The target was a (2Fe-2S) ferredoxin domain-containing protein from Actinomycetes, or possibly one domain of it. The site lay on its helices, where a hydrophobic patch of valine, alanine and methionine side chains was bordered by glutamines and charged residues.

Target sequence: MSGPEVVVLLCRGCYCGTRDKHPQVDHDQQEQVLEAAADAHPGLELRVVDCLDECDRSNVAVLRRPSAPPRERDTWLGGFLTERATAALVMWAEAGGDGPLPDALAGLRFRHLPPRRRARG

Starting minibinder, 89 residues: GESKAERRRRVAAESMELKDKMTWSMLSAIANVKQAKKELARARKNGSKKERKEAKARVKEVKANKKKVKKRNAKEGRAMEKKLRAAQQ

Predicted starting complex, target first:
């Protein structure tokens, strides 16, 4: 009944991972580094996804612990752009993603609010 | 001056920064080898003799770099481990 212990969701849609918004970032290398980490660590899965509906915070990544309680399952990171942030996320994910948020990620964490069901204005 | 507790915190922060750098450099080197091998496989299928030769040279280059990164990280890691132990005394 097991799936991955930790999933990294990497946004590569809307403006995430494009030269249009962050032309100085090597987005392909960042993705390749995350892929290498997932290949090397059996409990870590990388999922490249189209859009996470937070384009204003590009680039967006989510660390997901699938077996955690719903309120603790996802850690949302915006401005996920640097080599240091990428390495810190990998190390935290390899440790299970359930310890204290690394300092290198602390300023990137944000609260994602689920979309309302489009009921009011 | 800096207290023992302040020194331990400073050295721990330096250690974490080094771990981030070493993690990135090692994973980047691994990714580069993987990518170079993919490019060689494509060149063997669909490439000219020149393209195959260039892809083989690239694989050798990135493998040599990966060895250098691994050796450098091991040396720097041992030095930082000594520094951490000294700061905890």

All structures and effects on binding described here were computed, and none was measured.

The binder met the site with its first helix. Its Thr23, Trp24 and Leu27 covered the patch around target Val33, Ala87, Val90 and Met91. At one end, binder Glu17 and Asp20 met target Arg84. Toward the other, binder Ser28 and Asn32 hydrogen-bonded to target Gln29, and binder Lys34 paired with target Asp39. Each trial was made from, and compared with, the best design so far, called the baseline.

## Trial 1: positions 23 and 27

Leucine in place of Thr23, with valine in place of Leu27, was predicted to bind far worse than the baseline. Thr23 had rested on target Ala87 and Met91, and Leu27 on target Val33, Ala36, Ala37 and Val90. The variant could not be placed reliably on the target. Valine may have been too short, or leucine at 23 too bulky, but the two effects could not be separated.

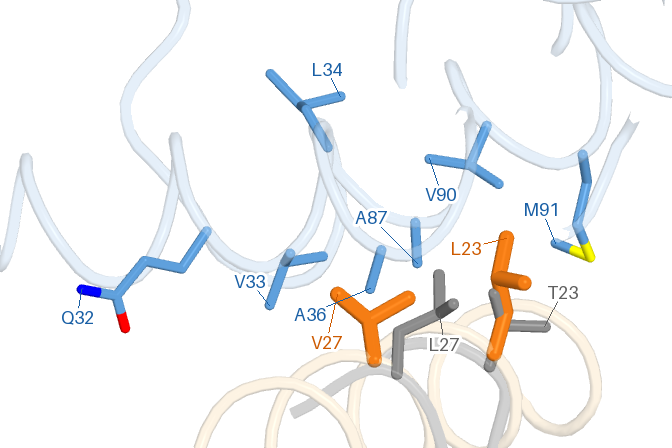
Leucine at 23 and valine at 27, overlaid on the earlier pose near target Val33, Ala87, Val90 and Met91, with old side chains gray, new ones orange and target residues blue. In every panel, a dashed line is a polar contact in that particular model; the discussion ignores those that don't recur across predictions.

## Trial 2: position 24

Leucine in place of Trp24 was predicted to destabilize the complex severely. The tryptophan had lain against target Gln29, Val33, Glu83 and Thr86 and hydrogen-bonded to Glu83. With leucine, no dependable binding mode emerged, probably because it offers neither the broad indole surface nor a hydrogen-bond donor.

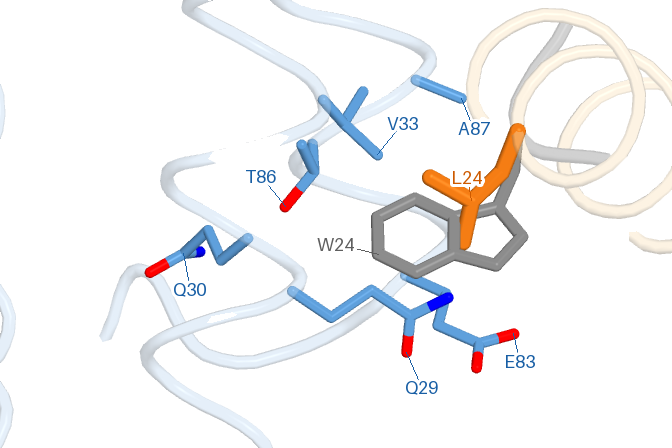
Leucine in place of Trp24, near target Gln29, Val33, Glu83 and Thr86.

## Trial 3: position 17

With isoleucine in place of Glu17, predicted binding matched the baseline, and the substitution was not kept. The glutamate had leaned on target Arg84, whereas isoleucine made no lasting contact. Farther along the binder, Lys34 gained packing against target Asp39, and Gln35 against target Gln32. The contact from position 17 seemed dispensable.

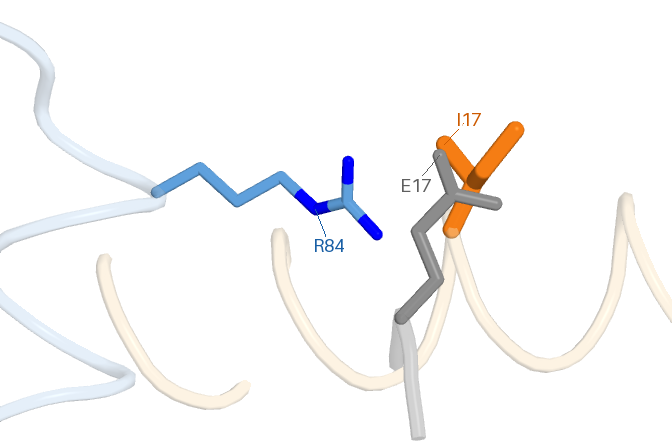
Isoleucine in place of Glu17, with target Arg84.

## Trial 4: positions 19 and 31

Putting leucine in place of both Lys19 and Ala31 sent predicted binding sharply down. Lys19 had only grazed target Met91, while Ala31 sat against target Gln32. The variant's position on the target was uncertain. A leucine at 31 may have crowded a close approach between helices, though the change at 19 could equally have been responsible.

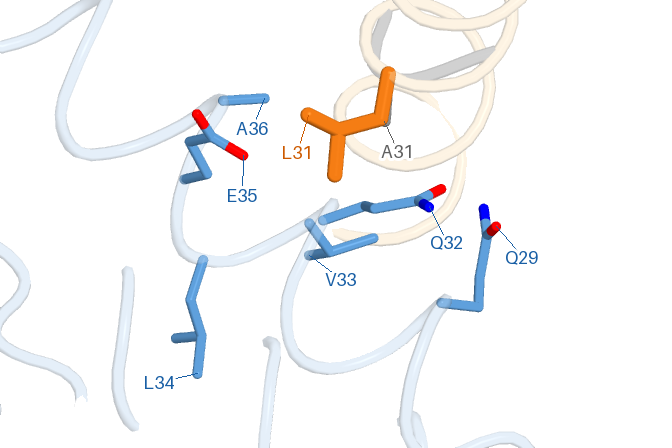
Leucine in place of Ala31, overlaid on the earlier pose near target Gln32, Val33 and Ala36.

## Trial 5: positions 19 and 31

The variant with serine in place of both Lys19 and Ala31 looked like a far worse binder in the prediction. No convincing complex remained to show the contacts with target Met91 and Gln32. Serine is small, so crowding alone could not explain both this trial and the previous one. Its polarity and weaker helix preference may have counted against it at either position.

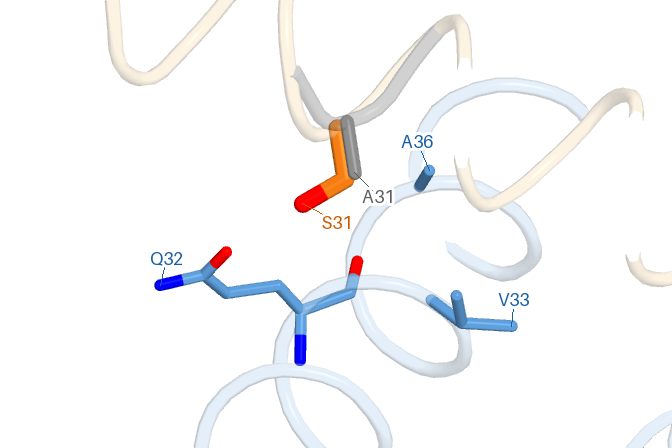
Serine in place of Ala31, overlaid on the earlier pose near target Gln32, Val33 and Ala36.

## Trial 6: positions 24 and 31

Against the baseline, glutamate in place of Trp24 with tyrosine in place of Ala31 was computed to be far worse. The model found no trustworthy placement. Glutamate removed the indole and would have brought a negative charge toward target Glu83, while tyrosine needed much more room beside target Gln32. Either might have sufficed.

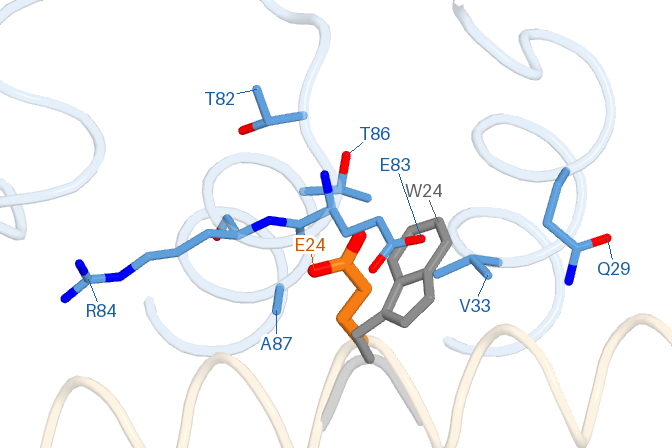
Glutamate in place of Trp24, overlaid on the earlier pose near target Val33, Glu83 and Thr86.

## Trial 7: position 27

Glutamate in place of Leu27 greatly destabilized the modelled complex, leaving no well-defined arrangement. The leucine's partners, target Val33, Ala36, Ala37 and Val90, all have nonpolar side chains. A carboxylate there would presumably give up its water with nothing to pair with.

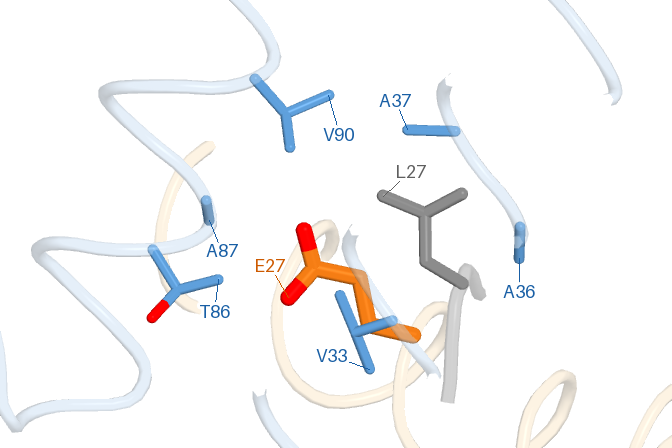
Glutamate in place of Leu27, overlaid on the earlier pose near target Val33, Ala36, Ala37 and Val90.

## Trial 8: position 32

With aspartate in place of Asn32, predicted binding outperformed the baseline, and this variant became the new baseline. Both residues hydrogen-bonded to target Gln29, so a new contact at this position did not account for the gain. A charged carboxylate may have been a stronger acceptor for the glutamine's amide, at the same reach as asparagine.

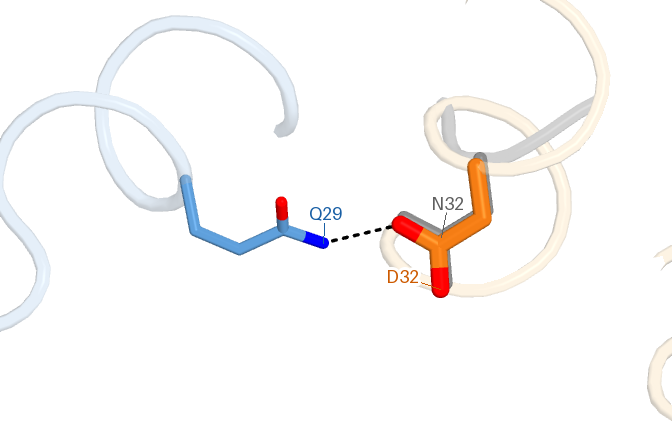
Aspartate in place of Asn32, with target Gln29.

## Trial 9: positions 17 and 24

Introducing tyrosine in place of Glu17 and leucine in place of Trp24 made predicted binding fall steeply. In the baseline, Glu17 touched target Arg84, and Trp24 now reached target Gln30 as well as its earlier partners. The variant had no reliable placement. Leucine at 24 had done the same by itself in trial 2, so little could be learned about the tyrosine.

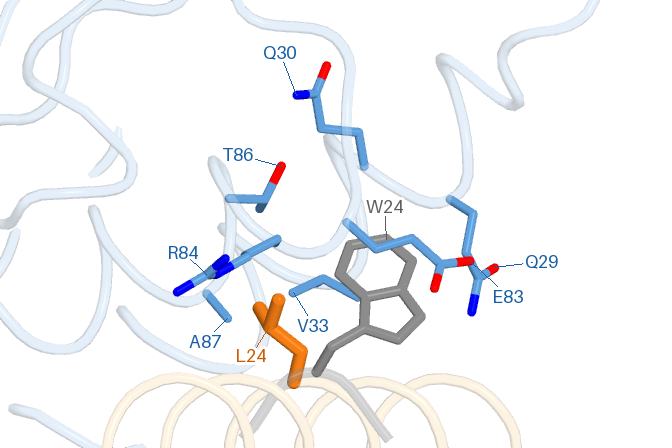
Leucine in place of Trp24, overlaid on the earlier pose near target Gln29, Gln30, Val33 and Glu83.

## Trial 10: position 30

The variant with methionine in place of Ile30 looked like a worse binder in the model. Isoleucine had just brushed target Ala36, and methionine brushed both Ala36 and Ala40 without settling against either. These faint contacts did not explain the decline.

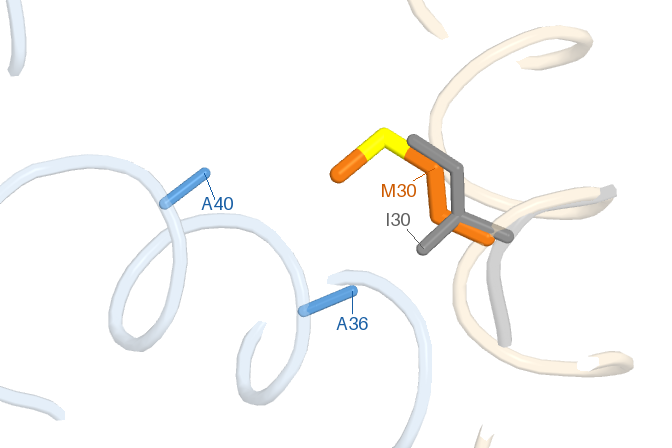
Methionine in place of Ile30, with target Ala36 and Ala40.

## Trial 11: position 44

Lysine in place of Arg44 was predicted to be equivalent to the baseline and was not kept. This position lay along the first helix beyond the interface, and neither residue held a contact with the target. The exchange also preserved the positive charge.

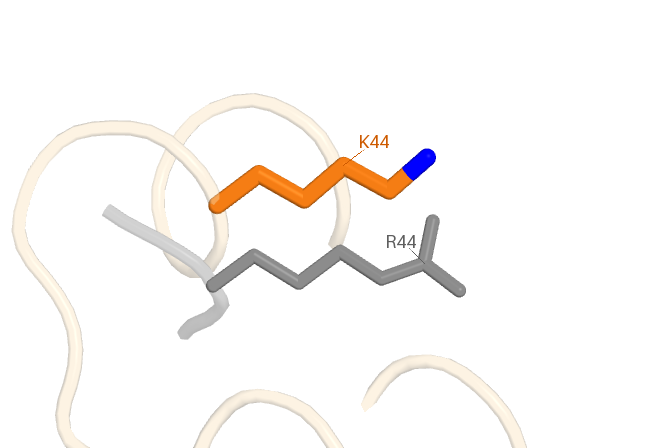
Lysine in place of Arg44, with no target residue close enough to be drawn.

## Trial 12: positions 16 and 23

Glutamine in place of Met16, with glutamate in place of Thr23, was predicted to destabilize the complex. Neither residue at 16 engaged the target steadily. At 23, glutamate kept target Met91 but lost target Ala87.

The helix appeared to shift. Binder Glu17, Lys19 and Trp24 lost their packing on target Arg84, Met91 and Gln30, respectively. Binder Leu27 gained target Ala87, Ala31 gained target Val33, and Ser28 made a backbone hydrogen bond with target Gln29. A long, charged residue on this nonpolar surface was the likelier cause, though it was not tested alone.

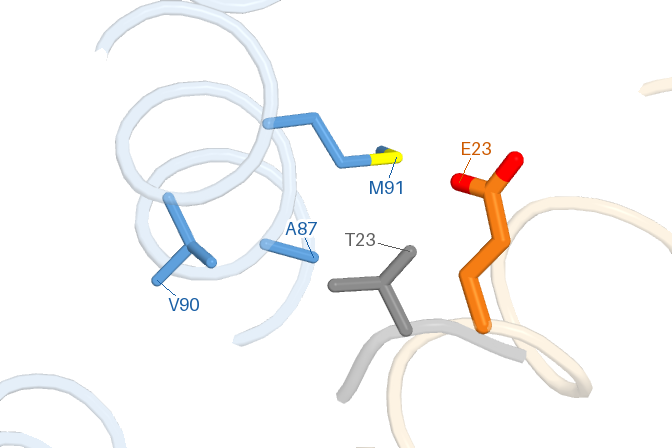
Glutamate in place of Thr23, near target Ala87, Val90 and Met91.

## Trial 13: position 19

With tyrosine in place of Lys19, predicted binding fell far short of the baseline. Lysine had by now been packing against target Met91, and the variant could not be positioned with confidence. A rigid ring may have fitted poorly where a slender, flexible chain had lain. This sensitivity was also a reason not to blame position 31 alone for trials 4 and 5.

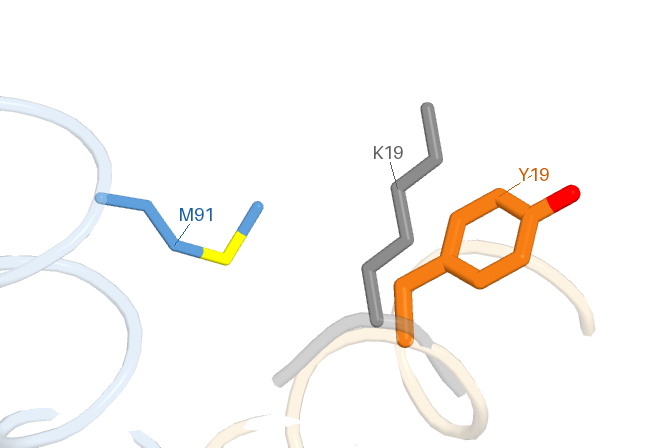
Tyrosine in place of Lys19, with target Met91.

## Trial 14: positions 27 and 30

Placing isoleucine in place of Leu27 and tyrosine in place of Ile30 drove predicted binding far down, with no credible complex. Isoleucine is as hydrophobic as leucine but, like the valine of trial 1, branches next to the backbone and may have fitted poorly between target Val33 and Val90. The bulky tyrosine near target Ala36 was another possible cause.

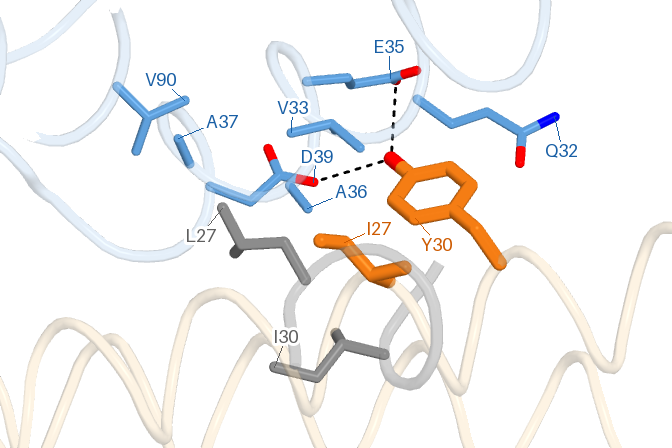
Isoleucine at 27 and tyrosine at 30, near target Val33, Ala36, Asp39 and Val90.

## Trial 15: positions 30 and 32

The variant with threonine in place of Ile30 and glutamate in place of Asp32 looked like a far worse binder in the prediction. Threonine lost the faint contact with target Ala36, and glutamate only skimmed target Gln29, without the hydrogen bond. Binder Glu17, Lys19 and Thr23 lost their packing on target Arg84, Met91 and Ala87, while binder Leu27, Ala31 and Lys34 picked up target Ala87, Val33 and Ala36. Glutamate may have been too long for the Gln29 bond, but the threonine could have contributed.

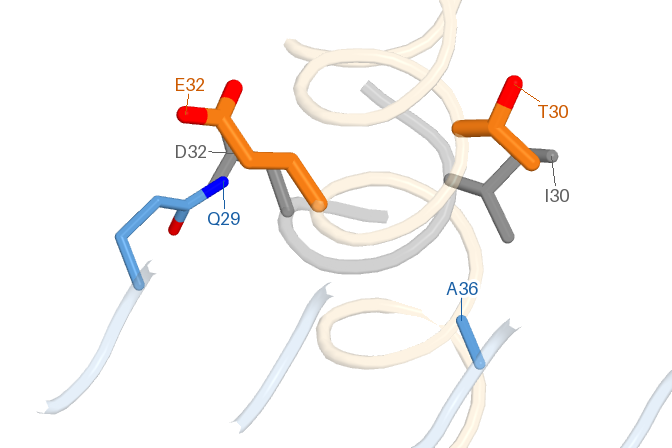
Threonine at 30 and glutamate at 32, with target Gln29 and Ala36.

## Trial 16: positions 17 and 27

Compared with the baseline, aspartate in place of Glu17 with lysine in place of Leu27 was computed to be far worse. No dependable pose was found. Position 17 had tolerated losing its contact with target Arg84 in trial 3, so suspicion fell on the lysine. Together with trial 7, this suggested that the patch around target Val33 and Val90 disfavored charge of either sign.

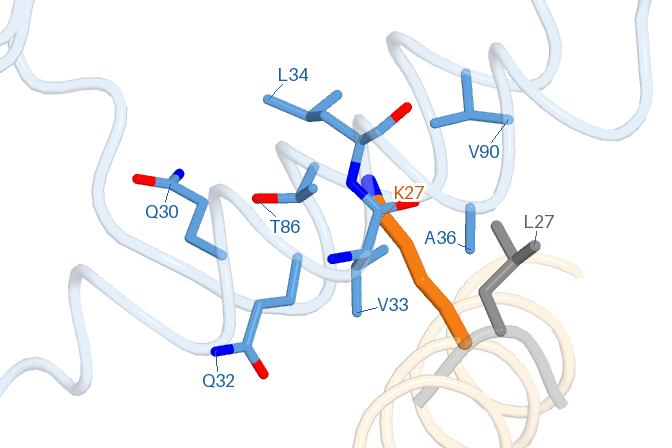
Lysine in place of Leu27, overlaid on the earlier pose near target Val33, Ala36 and Val90.

## Trial 17: position 34

Isoleucine in place of Lys34 was predicted to destabilize the complex strongly. The salt bridge to target Asp39 gave way to packing on target Ala36. As in trial 15, binder Glu17, Lys19 and Thr23 lost their packing, while Leu27 and Ala31 gained target Ala87 and Val33. Binder Asp32 also gained a hydrogen bond to target Gln32. The salt bridge had apparently helped hold the whole helix in position.

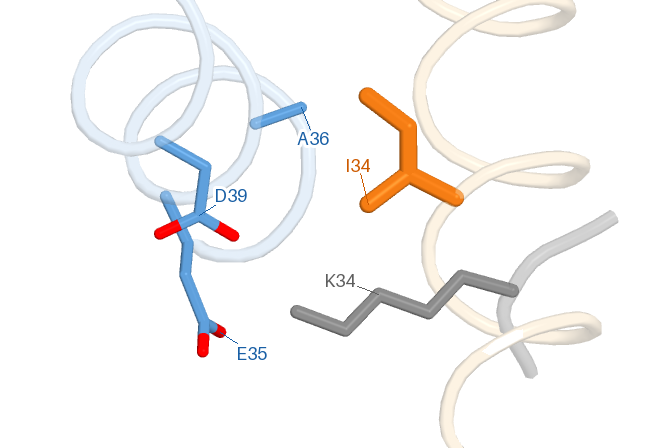
Isoleucine in place of Lys34, near target Glu35, Ala36 and Asp39.

## Trial 18: positions 19 and 20

With methionine in place of Lys19 and isoleucine in place of Asp20, predicted binding surpassed the baseline, and both substitutions were carried forward. Methionine lay against target Met91, as lysine had. Isoleucine kept aspartate's packing on target Arg84 and Met91 but gave up the salt bridge to Arg84. Binder Glu17 lost its packing on that arginine, and Trp24 its contact with target Gln30. Nonpolar cover for Met91 and the arginine's aliphatic stem may have outweighed these losses.

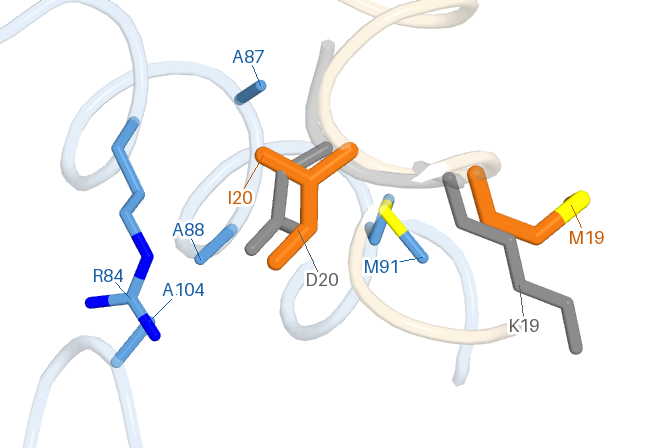
Methionine at 19 and isoleucine at 20, near target Arg84, Ala87, Ala88, Met91 and Ala104.

## Trial 19: positions 19 and 81

Putting lysine in place of Met19 and arginine in place of Glu81 left predicted binding about where it was, and neither was kept. Lysine packed on target Met91 just as methionine had, and position 81, on the binder's second helix, made no persistent contact with either residue. This pointed to Ile20 as the likelier source of the previous gain, although it was never tested alone.

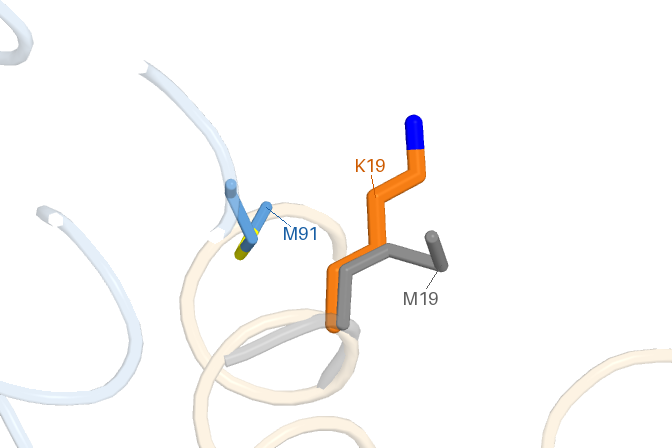
Lysine in place of Met19, with target Met91.

## The resulting design

The best design was that of trial 18, with methionine in place of Lys19, isoleucine in place of Asp20 and aspartate in place of Asn32. It was predicted to bind far better than the starting design, with a confidently modelled interface in which binder Glu17 formed a salt bridge to target Arg84.

Final sequence: GESKAERRRRVAAESMELMIKMTWSMLSAIADVKQAKKELARARKNGSKKERKEAKARVKEVKANKKKVKKRNAKEGRAMEKKLRAAQQ

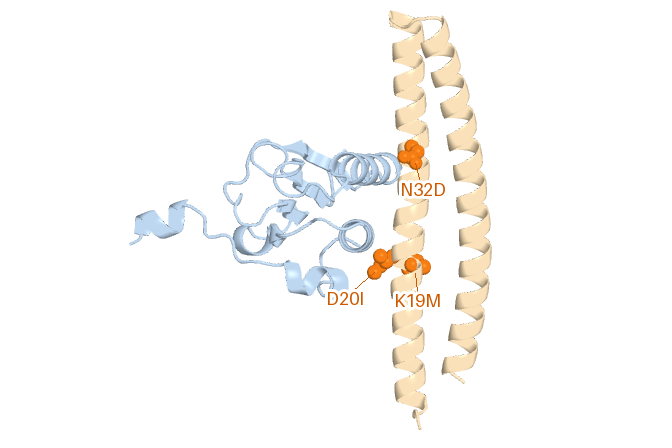
The whole final complex, with the target pale blue, the binder pale orange and side chains that differ from the start as orange spheres.

## What the target wanted

The predictions favored a helix centered on binder Trp24 and Leu27. Position 24 called for a broad aromatic side chain that could cover target Val33 and Thr86 and donate a hydrogen bond to target Glu83. Position 27 called for leucine among target Val33, Ala36, Ala37 and Val90. Binder Thr23 and Ala31 were best left small, though both were changed only alongside other residues.

Near target Met91, the predictions favored a long, unbranched methionine or lysine at binder position 19 and, probably, a hydrophobic residue at 20. Toward the other end, they favored a short acidic residue at 32, joining binder Ser28 in hydrogen bonding to target Gln29, and lysine at 34 to pair with target Asp39. Binder positions 17 and 44, and apparently 81, tolerated some change.

The predictions argued against replacing the tryptophan with something smaller, putting charge on the hydrophobic patch, placing tyrosine at 19 or methionine at 30, and trading the Asp39 salt bridge for nonpolar contact.